How does a small protein hold on to a helical surface where greasy side chains and charges lie side by side? It has to cover aromatic rings and prolines while giving any polar group it buries a partner to replace the lost water. That was the problem posed by our target, a carboxymuconolactone decarboxylase family protein from the Terrabacteria group, and the binder was a nanobody. All the structures and binding outcomes here came from computational prediction, and none was measured in an assay.

The target sequence was: MEFEFTREEMKQATPALAEYNQNVLWDEMWERPGLSKRDRSLITLAYVISVGRPGPIEFHIPFGLHNGLTKEEISEVITHMAFYAGFPAASNASIIAADVLGEE

The starting nanobody was: EVQLVESGGGLVQPGGSLRLSCAASDYTISDFPVGWYRQAPGKGREFVAAIGTSGKADYADSVKGRFTISRDNSKNTVYLQMNSLRAEDTAVYYCAAFDFVEEDRVYWGQGTQVTVSS

Co-folded model of the target and the binder:
Amino acid sequence: MEFEFTREEMKQATPALAEYNQNVLWDEMWERPGLSKRDRSLITLAYVISVGRPGPIEFHIPFGLHNGLTKEEISEVITHMAFYAGFPAASNASIIAADVLGEE
Amino acid sequence: EVQLVESGGGLVQPGGSLRLSCAASDYTISDFPVGWYRQAPGKGREFVAAIGTSGKADYADSVKGRFTISRDNSKNTVYLQMNSLRAEDTAVYYCAAFDFVEEDRVYWGQGTQVTVSS
């Protein structure tokens, strides 16, 4: 991973979690060749939309763009998830994404 | 809460240069990975460049070799040096700070306009 995402507070409070977060999640799992970073972002977006927590949705939309998703593809993911995670979860994600995905 | 402010936008001729700045009030921006995104009229935001807390940088293919992202800890600021500007670089440029740990949040600035025209 070209970024370090593990914050100093996490390193202080829960050092083992911080180690797994940086060294395994970001530096190993996101770097495994079996799926591209793009495809991993698709999977992660589907998950965070389904859970419905605003922070992870806000994070993974621009991170998905960084990893090669287009705004059209993210819109399709949100629409797709209405039929698996429910319309309220998809609507929540749509509203959160509006500035990043919006036109007009 | 983190508040980001972009500056350095303006009107420039093709082939020209601009340097954008992203600064945060009340927080050390060097503690966050920072990305630059841009949005042209009628389009969605697209990734431009990002810099990690260690200083490692990543770029969209469309700007590689022309743009350089950097970090100045003494000024609590992230910069985007834009060289060899083209008409297609015209957009509002946003910086984003990624706070993955506390709230899994992205903090956006309000944007700075870059216009490349004759």
């Amino acid at each position: 991973m070209e970024f370090e995402f593990t914050r100093e507070e996490m390193k202080q409070a829960t050092p083992a979690l911080a180690e797994y977060n940086q060294n395994v999640l970001w530096d190993e799992m996101w770097e495994r060749p079996g799926l591209s970073k793009r495809d991993r972002s698709l999977i992660t977006l589907a998950y965070v939309i389904s859970v419905g927590r605003p922070g992870p949705i806000e994070f993974h939309i621009p991170f998905g763009l960084h990893n090669g998703l287009t705004k059209e593809e993210i819109s399709e993911v949100i629409t797709h998830m209405a039929f698996y995670a429910g319309f309220p979860a998809a609507s929540n994600a749509s509203i959160i994404a509006a500035d990043v995905l919006g036109e007009e | 809460e983190v508040q980001l402010v972009e500056s350095g936008g303006g009107l420039v001729q093709p082939g020209g240069s601009l340097r954008l700045s992203c600064a945060a009030s009340d927080y050390t921006i060097s503690d966050f990975p920072v990305g630059w995104y841009r949005q042209a009229p009628g389009k969605g935001r697209e990734f431009v460049a990002a810099i990690g807390t260690s200083g490692k940088a990543d770029y969209a293919d469309s700007v590689k070799g022309r743009f350089t992202i950097s970090r100045d800890n003494s000024k609590n600021t992230v910069y985007l040096q834009m060289n060899s500007l083209r008409a297609e670089d015209t957009a509002v440029y946003y910086c984003a700070a990624f706070d993955f740990v506390e709230e899994d949040r992205v903090y956006w600035g309000q944007g700075t306009q870059v216009t490349v025209s004759s």

Numbering runs sequentially along each chain, without an antibody scheme. At the start, the nanobody's framework lay against the target's Pro62, Leu65 and His66, while its CDR3 loop reached across the target's Arg7, Trp26 and Phe59. Every edit was made in the nanobody, and each design was compared with the baseline, the best design up to that point.

Where Asp58→Glu was made in CDR2, predicted affinity slipped. The aspartate had hydrogen-bonded to the target's His66, and with glutamate no reliable pose emerged. The charge was unchanged, which suggested that reach mattered: an extra methylene can carry a carboxylate past its partner.

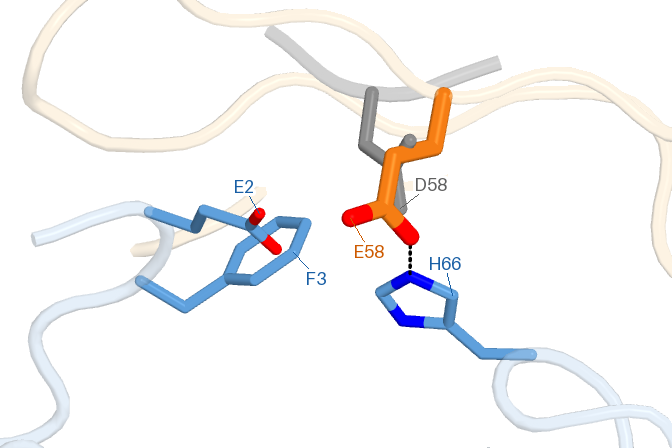
Asp58→Glu beside the target's Glu2, Phe3 and His66, with the old side chain gray, the new one orange and target residues blue, as in all the close-ups. These views use one predicted model apiece and draw its polar contacts as dashes; only those that persist from model to model count as bonds in the text.

The design combining Asp58→Phe with Val101→Ser in CDR3 was predicted to lose affinity. It could not be placed with confidence. Phenylalanine lacked the aspartate's means of bonding to the target's His66, and serine offered less hydrocarbon than the valine that had rested against the target's Arg7 and Met10. Either edit could have been responsible.

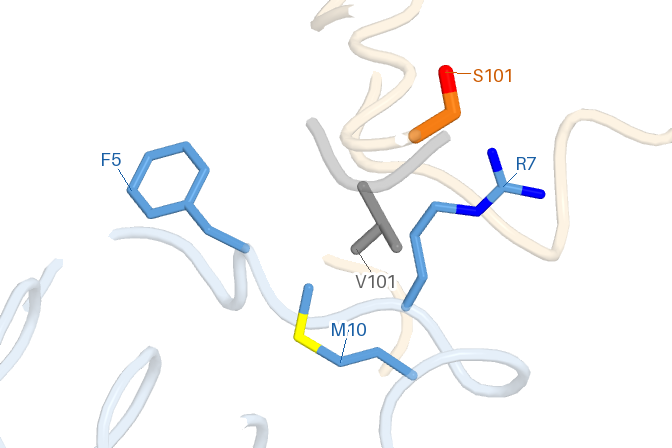
Val101→Ser with the target's Phe5, Arg7 and Met10.

With Val106→Ala in CDR3, the nanobody appeared in the model to bind less tightly. Valine had sat against the target's Phe59 and Pro62, and the alanine design had no dependable pose. Removing two methyl groups probably left that nonpolar patch poorly covered.

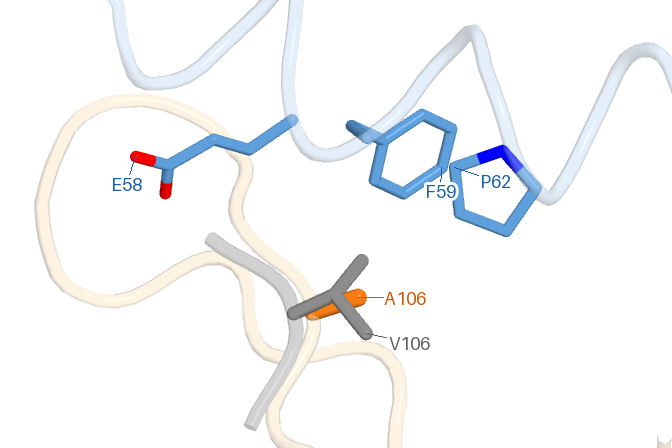
Val106→Ala with the target's Glu58, Phe59 and Pro62.

When Phe100→Lys and Asp104→Glu were introduced together in CDR3, the predicted complex was tighter. Phenylalanine had touched the target's Phe5, Trp26 and Phe59; lysine kept only Trp26, a ring that suits its long, positively tipped chain. Position 104 exchanged contact with the target's Pro56 for a light brush against Gly55 and Phe59. The framework's Arg45 also moved its packing from the target's Val100 to the neighboring Leu101. These contacts did not clearly explain the gain or assign it to one edit, and both went into the baseline.

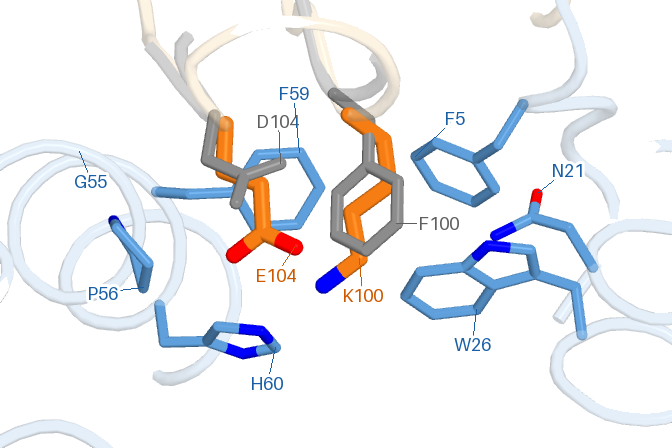
Phe100→Lys and Asp104→Glu among target residues including Trp26, Pro56 and Phe59.

Where Asp58→Trp was made, predicted affinity fell steeply. No trustworthy pose remained. A bulky indole was presumably a poor substitute for the small carboxylate that had bonded to the target's His66.

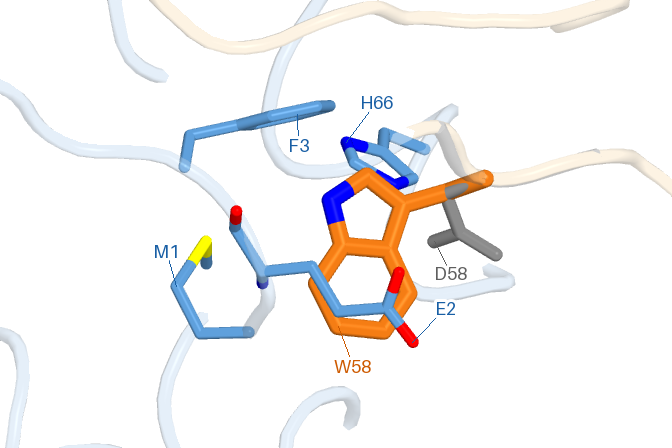
Asp58→Trp laid onto the earlier design's pose, near the target's Met1, Glu2, Phe3 and His66.

The Val101→Leu design was predicted to gain affinity. Leucine met the same target residues as valine, Arg7 and Met10, but its longer reach may have fitted better against their hydrocarbon portions. The pose shifted too: the nanobody's Glu104 now leaned on the target's Phe59 and hydrogen-bonded to His60, and the nanobody's Arg45 formed a hydrogen bond between its backbone and that of the target's Leu101. This design became the baseline.

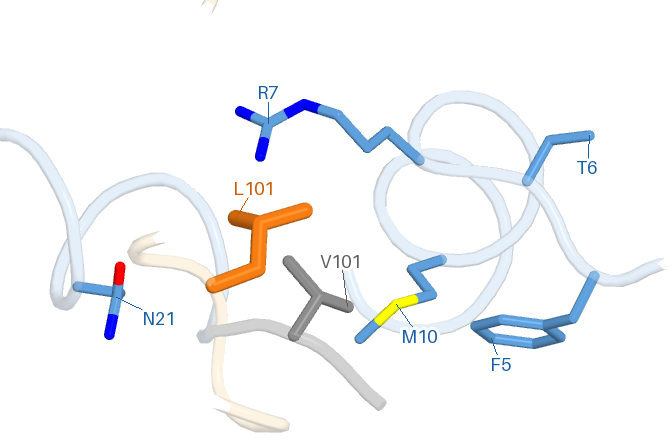
Val101→Leu with target residues including Arg7, Met10 and Asn21.

With Asp31→Leu in CDR1 and Arg105→Tyr in CDR3, modelled binding was far weaker. The old side chains had only grazed the target, at Arg7 and Phe59 respectively, yet the new design found no convincing pose. Losing a negative charge near an arginine may have hurt, but such faint contacts explained little, and neither edit was tested alone.

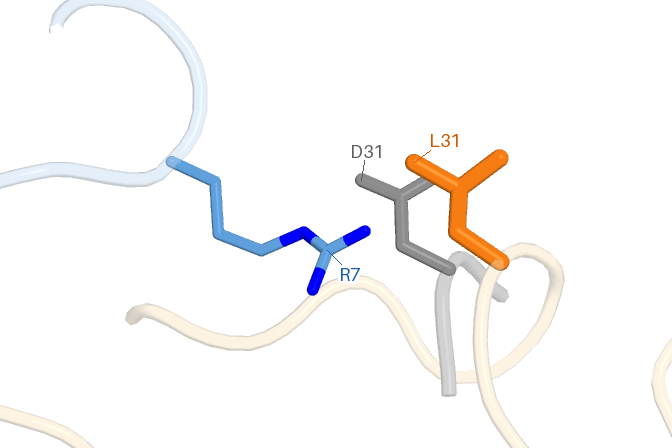
Asp31→Leu laid onto the earlier design's pose, near the target's Arg7.

When Asp99→Glu was introduced in CDR3, the computed complex was weaker. Aspartate had formed a salt bridge with the target's Arg7, whereas glutamate merely skimmed the target's Phe59. The nanobody's Phe32 lost its contact with that arginine as well. As at position 58, the same charge on a longer arm seemed unable to do the same job.

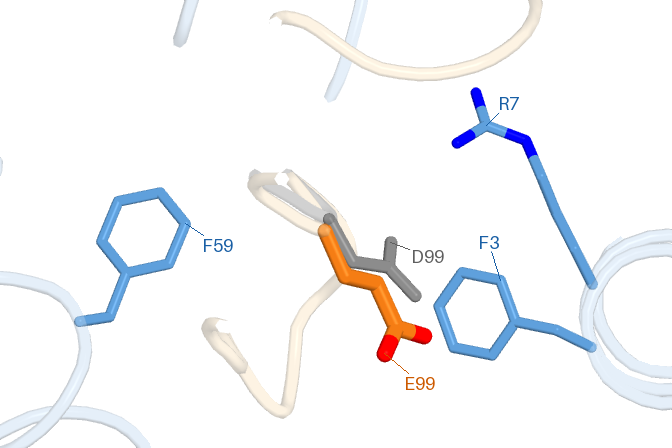
Asp99→Glu with the target's Phe3, Arg7 and Phe59.

Where Leu101→Lys was made in the nanobody, predicted affinity dropped. Lysine still lay along the target's Arg7, but it gave up Met10 and brought its own positive charge close to the arginine's. Repulsion and lost nonpolar contact were both plausible costs.

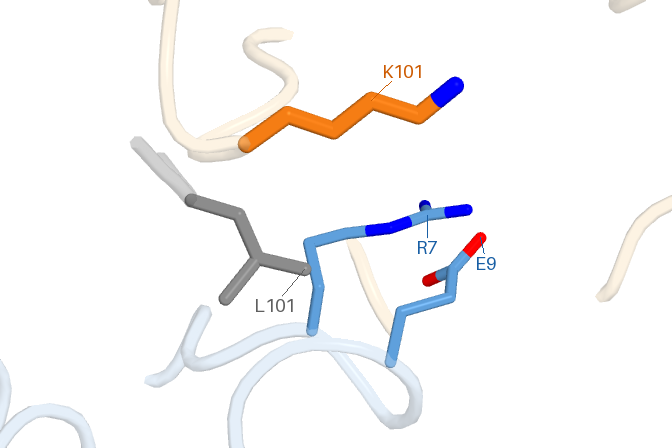
Leu101→Lys near the target's Arg7 and Glu9, with the old binder laid onto the new pose.

The design carrying Asp58→Ser and, in CDR3, Glu103→Gln was expected to bind more weakly. Serine kept the hydrogen bond to the target's His66. Glutamine went from the edge of the target's Gly55 and Pro56 to lie against Trp26 and bond to His60. But the pose moved, the nanobody's Glu104 lost its own His60 bond, and both it and Lys100 left the target's Phe59. The new contacts looked more like a trade than an addition, and the cost could not be pinned on either edit.

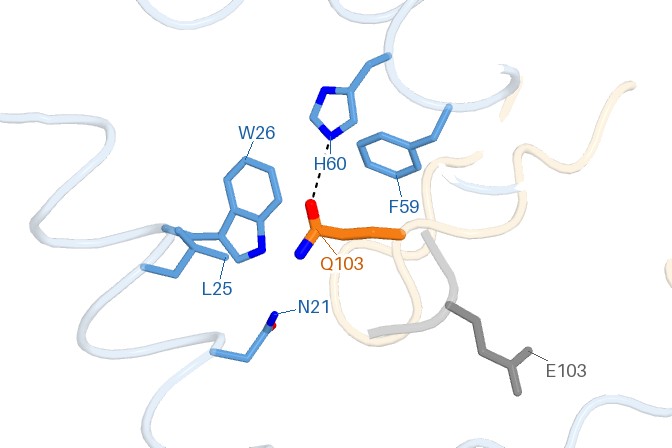
Glu103→Gln near target residues including Trp26, Phe59 and His60, with the old binder laid onto the new pose.

With Leu101→Pro and Arg105→Thr, the nanobody was predicted to hold the target less tightly. Proline retained the target's Arg7 but not Met10, while threonine replaced a faint touch on the target's Phe59 with a hydrogen bond to Glu58. Proline's short ring and constrained backbone may have cost more than that bond returned, although the two effects were not separated.

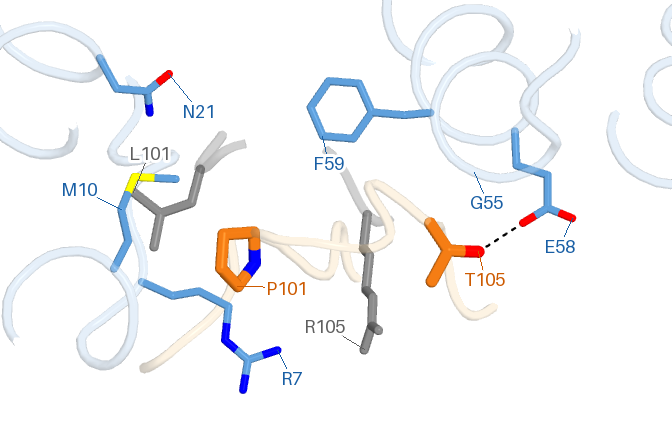
Leu101→Pro and Arg105→Thr among target residues including Arg7, Met10, Glu58 and Phe59.

When Lys100→Phe was introduced, restoring the original residue, the predicted complex was much weaker. In the baseline, lysine lay against the target's Trp26 and Phe59 and made a hydrogen bond involving backbone with Asn21. With phenylalanine, the pose became uncertain. This single edit showed that lysine mattered in the loop as it now stood, perhaps because a flexible chain fitted where a rigid ring could not.

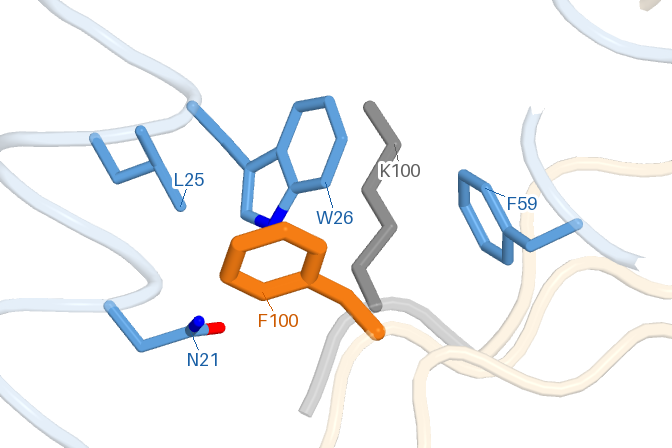
Lys100→Phe laid onto the earlier design's pose, near the target's Asn21, Leu25, Trp26 and Phe59.

Where Asp58→Thr was made, computed affinity fell sharply. No credible pose was found to replace the one in which aspartate bonded to the target's His66. Threonine has a hydroxyl, like serine, but is branched, so the site may have been sensitive to shape as well as charge.

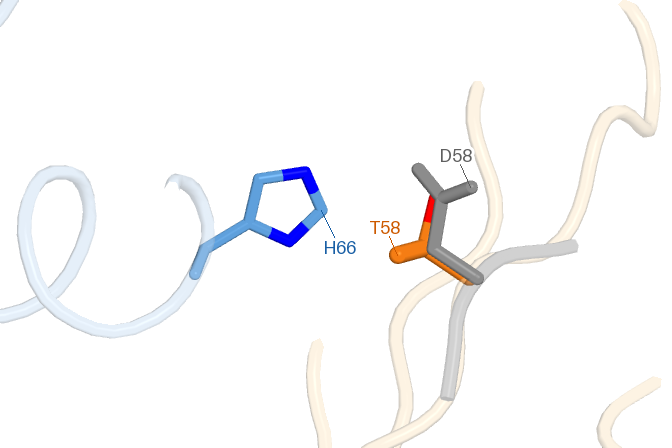
Asp58→Thr beside the target's His66.

The Phe98→Tyr design, edited in CDR3, was predicted to lose affinity. Phenylalanine had nestled among the target's Phe59, Pro62 and Phe63; tyrosine kept Phe59 and touched Phe5 but left the other two. CDR2 gained contacts near the target's N-terminus, while the framework's Gln39 and Arg45 lost their bonds near its C-terminus. The added hydroxyl was probably unwelcome in so nonpolar a spot.

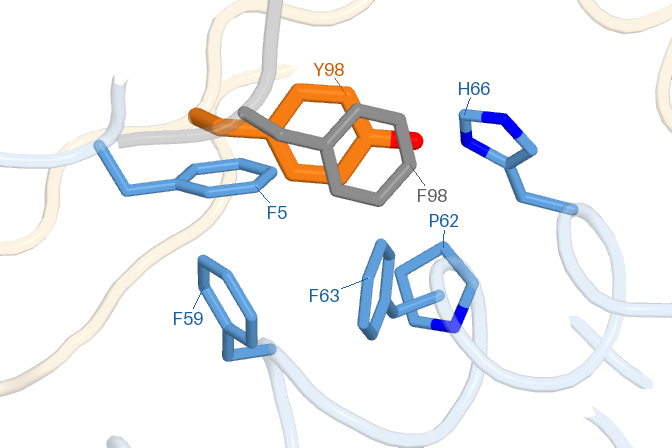
Phe98→Tyr with target residues including Phe59, Pro62 and Phe63.

With Phe32→Gly in CDR1, modelled binding was less tight. The ring had lain against the target's Arg7, and glycine made no lasting contact. In the shifted pose, the nanobody's Asp31 formed a salt bridge with that arginine, but its Lys100 and Glu104 came away from the target's Phe59. The new ion pair apparently did not make up for what was lost.

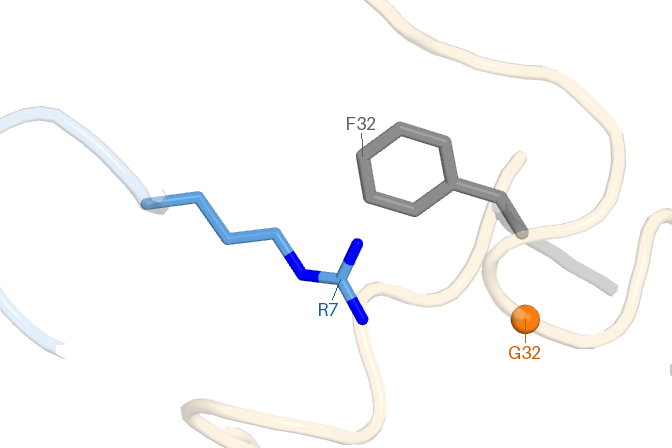
Phe32→Gly beside the target's Arg7.

When Glu104→Ala and Arg105→Ala were introduced, the predicted complex was essentially no different in strength. Position 104 lost its bond to the target's His60 and its firm contact with Phe59, while position 105 stayed peripheral. The nanobody's Glu103 moved against the target's Trp26 and Phe59, which may have compensated. The baseline was retained.

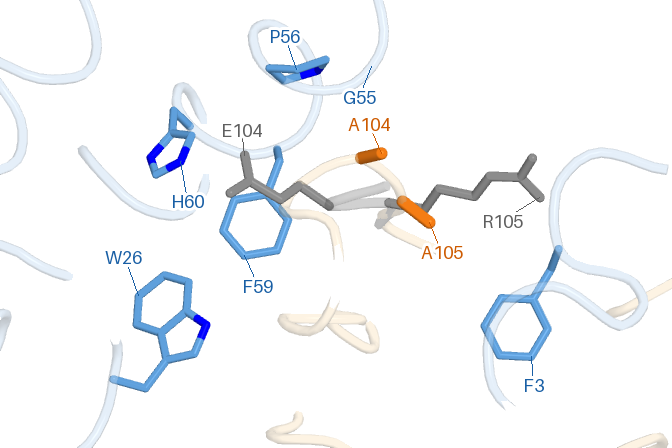
Glu104→Ala and Arg105→Ala among target residues including Trp26, Phe59 and His60.

Where Pro33→Leu was made in CDR1, predicted affinity climbed steeply. Proline had touched the target's Phe3 and Phe5 at the start, but by now it had no consistent partner. Leucine reached the target's Phe63 and His66, plausibly filling unused space beside those rings. The pose adjusted, with the nanobody's Asp31 forming a salt bridge to the target's Lys11 and its Glu103 replacing Glu104 against the target's Phe59. This became the baseline.

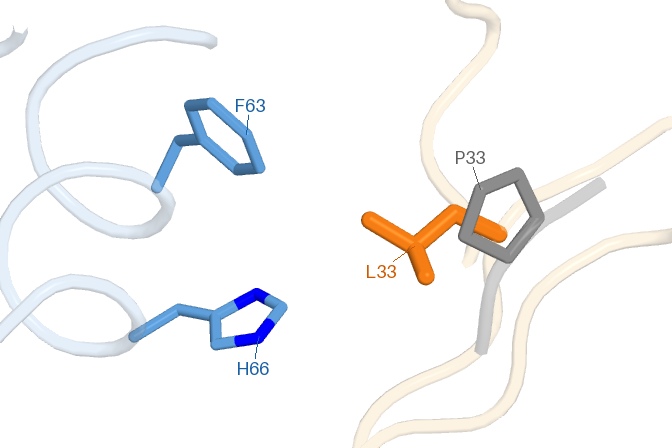
Pro33→Leu with the target's Phe63 and His66.

The nanobody's Glu102→Gly design was predicted to keep about the affinity of the baseline. Glutamate had only brushed the target's Thr6, Arg7 and Met10, and glycine was similarly marginal near Met10 and Asn21. The salt bridge to the target's Lys11 disappeared, and the nanobody's Glu104 took over from Glu103 against the target's Trp26 and Phe59. The edit was not kept on its own.

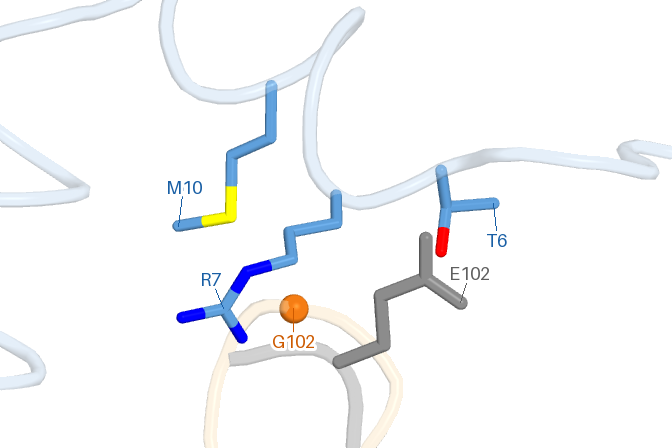
Glu102→Gly with the target's Thr6, Arg7 and Met10.

With Thr53→Ser in CDR2 and Glu102→Gly together, the nanobody appeared in the prediction to bind more tightly. Neither threonine nor serine made steady contact with the target, and position 102 remained marginal. Since glycine alone had been neutral, the gain pointed to serine or to the combination, but the contacts did not explain it. Both edits were kept.

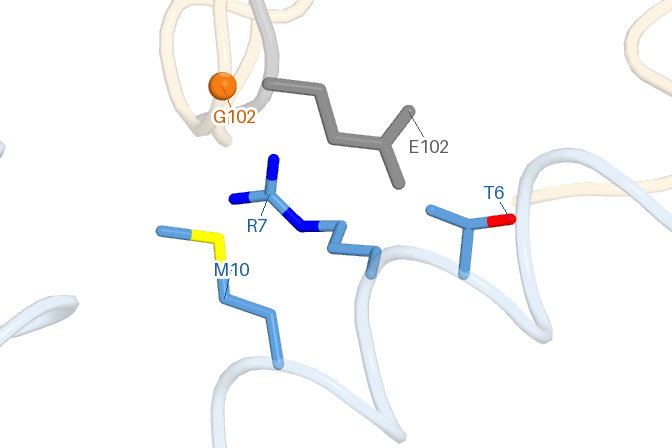
Glu102→Gly near the target's Thr6, Arg7 and Met10.

That design was the best overall, with a confidently modelled interface and far stronger predicted binding than the start. It carried Pro33→Leu, Thr53→Ser, Phe100→Lys, Val101→Leu, Glu102→Gly and Asp104→Glu.

Its sequence was: EVQLVESGGGLVQPGGSLRLSCAASDYTISDFLVGWYRQAPGKGREFVAAIGSSGKADYADSVKGRFTISRDNSKNTVYLQMNSLRAEDTAVYYCAAFDKLGEERVYWGQGTQVTVSS

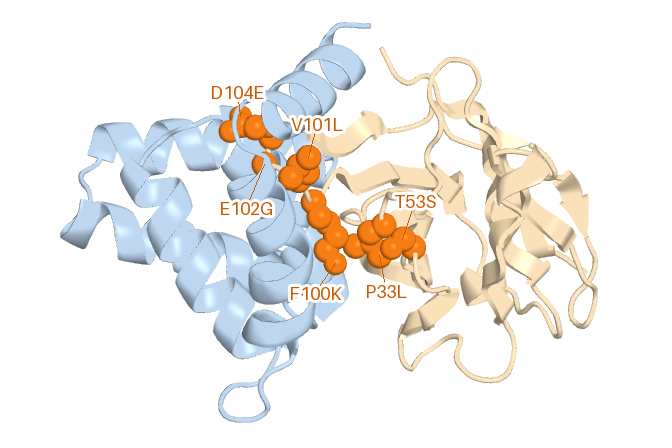
The final complex, with the target pale blue, the binder pale orange and the side chains that differ from the start as orange spheres.

So what did this target want? The predictions favored close nonpolar cover over its Phe59, Pro62, Phe63 and His66, supplied by the nanobody's Phe98, Val106 and Leu33, with the framework's Tyr37, Phe47 and Trp108 alongside. Around the target's Arg7, they favored a ring at nanobody position 32, a short acid at 99 and leucine at 101, which also reached the target's Met10. They preferred lysine at nanobody position 100, against the target's Trp26 and Phe59, and aspartate at 58, bonded to the target's His66. Nanobody positions 102, 104 and 105 tolerated smaller residues.

What the predictions argued against was lengthening the nanobody's Asp58 or Asp99, putting a bulky or branched residue at 58, adding a hydroxyl at 98, shrinking 32 or 106, returning a rigid phenyl ring to 100, or placing a positive charge at 101 beside the target's arginine.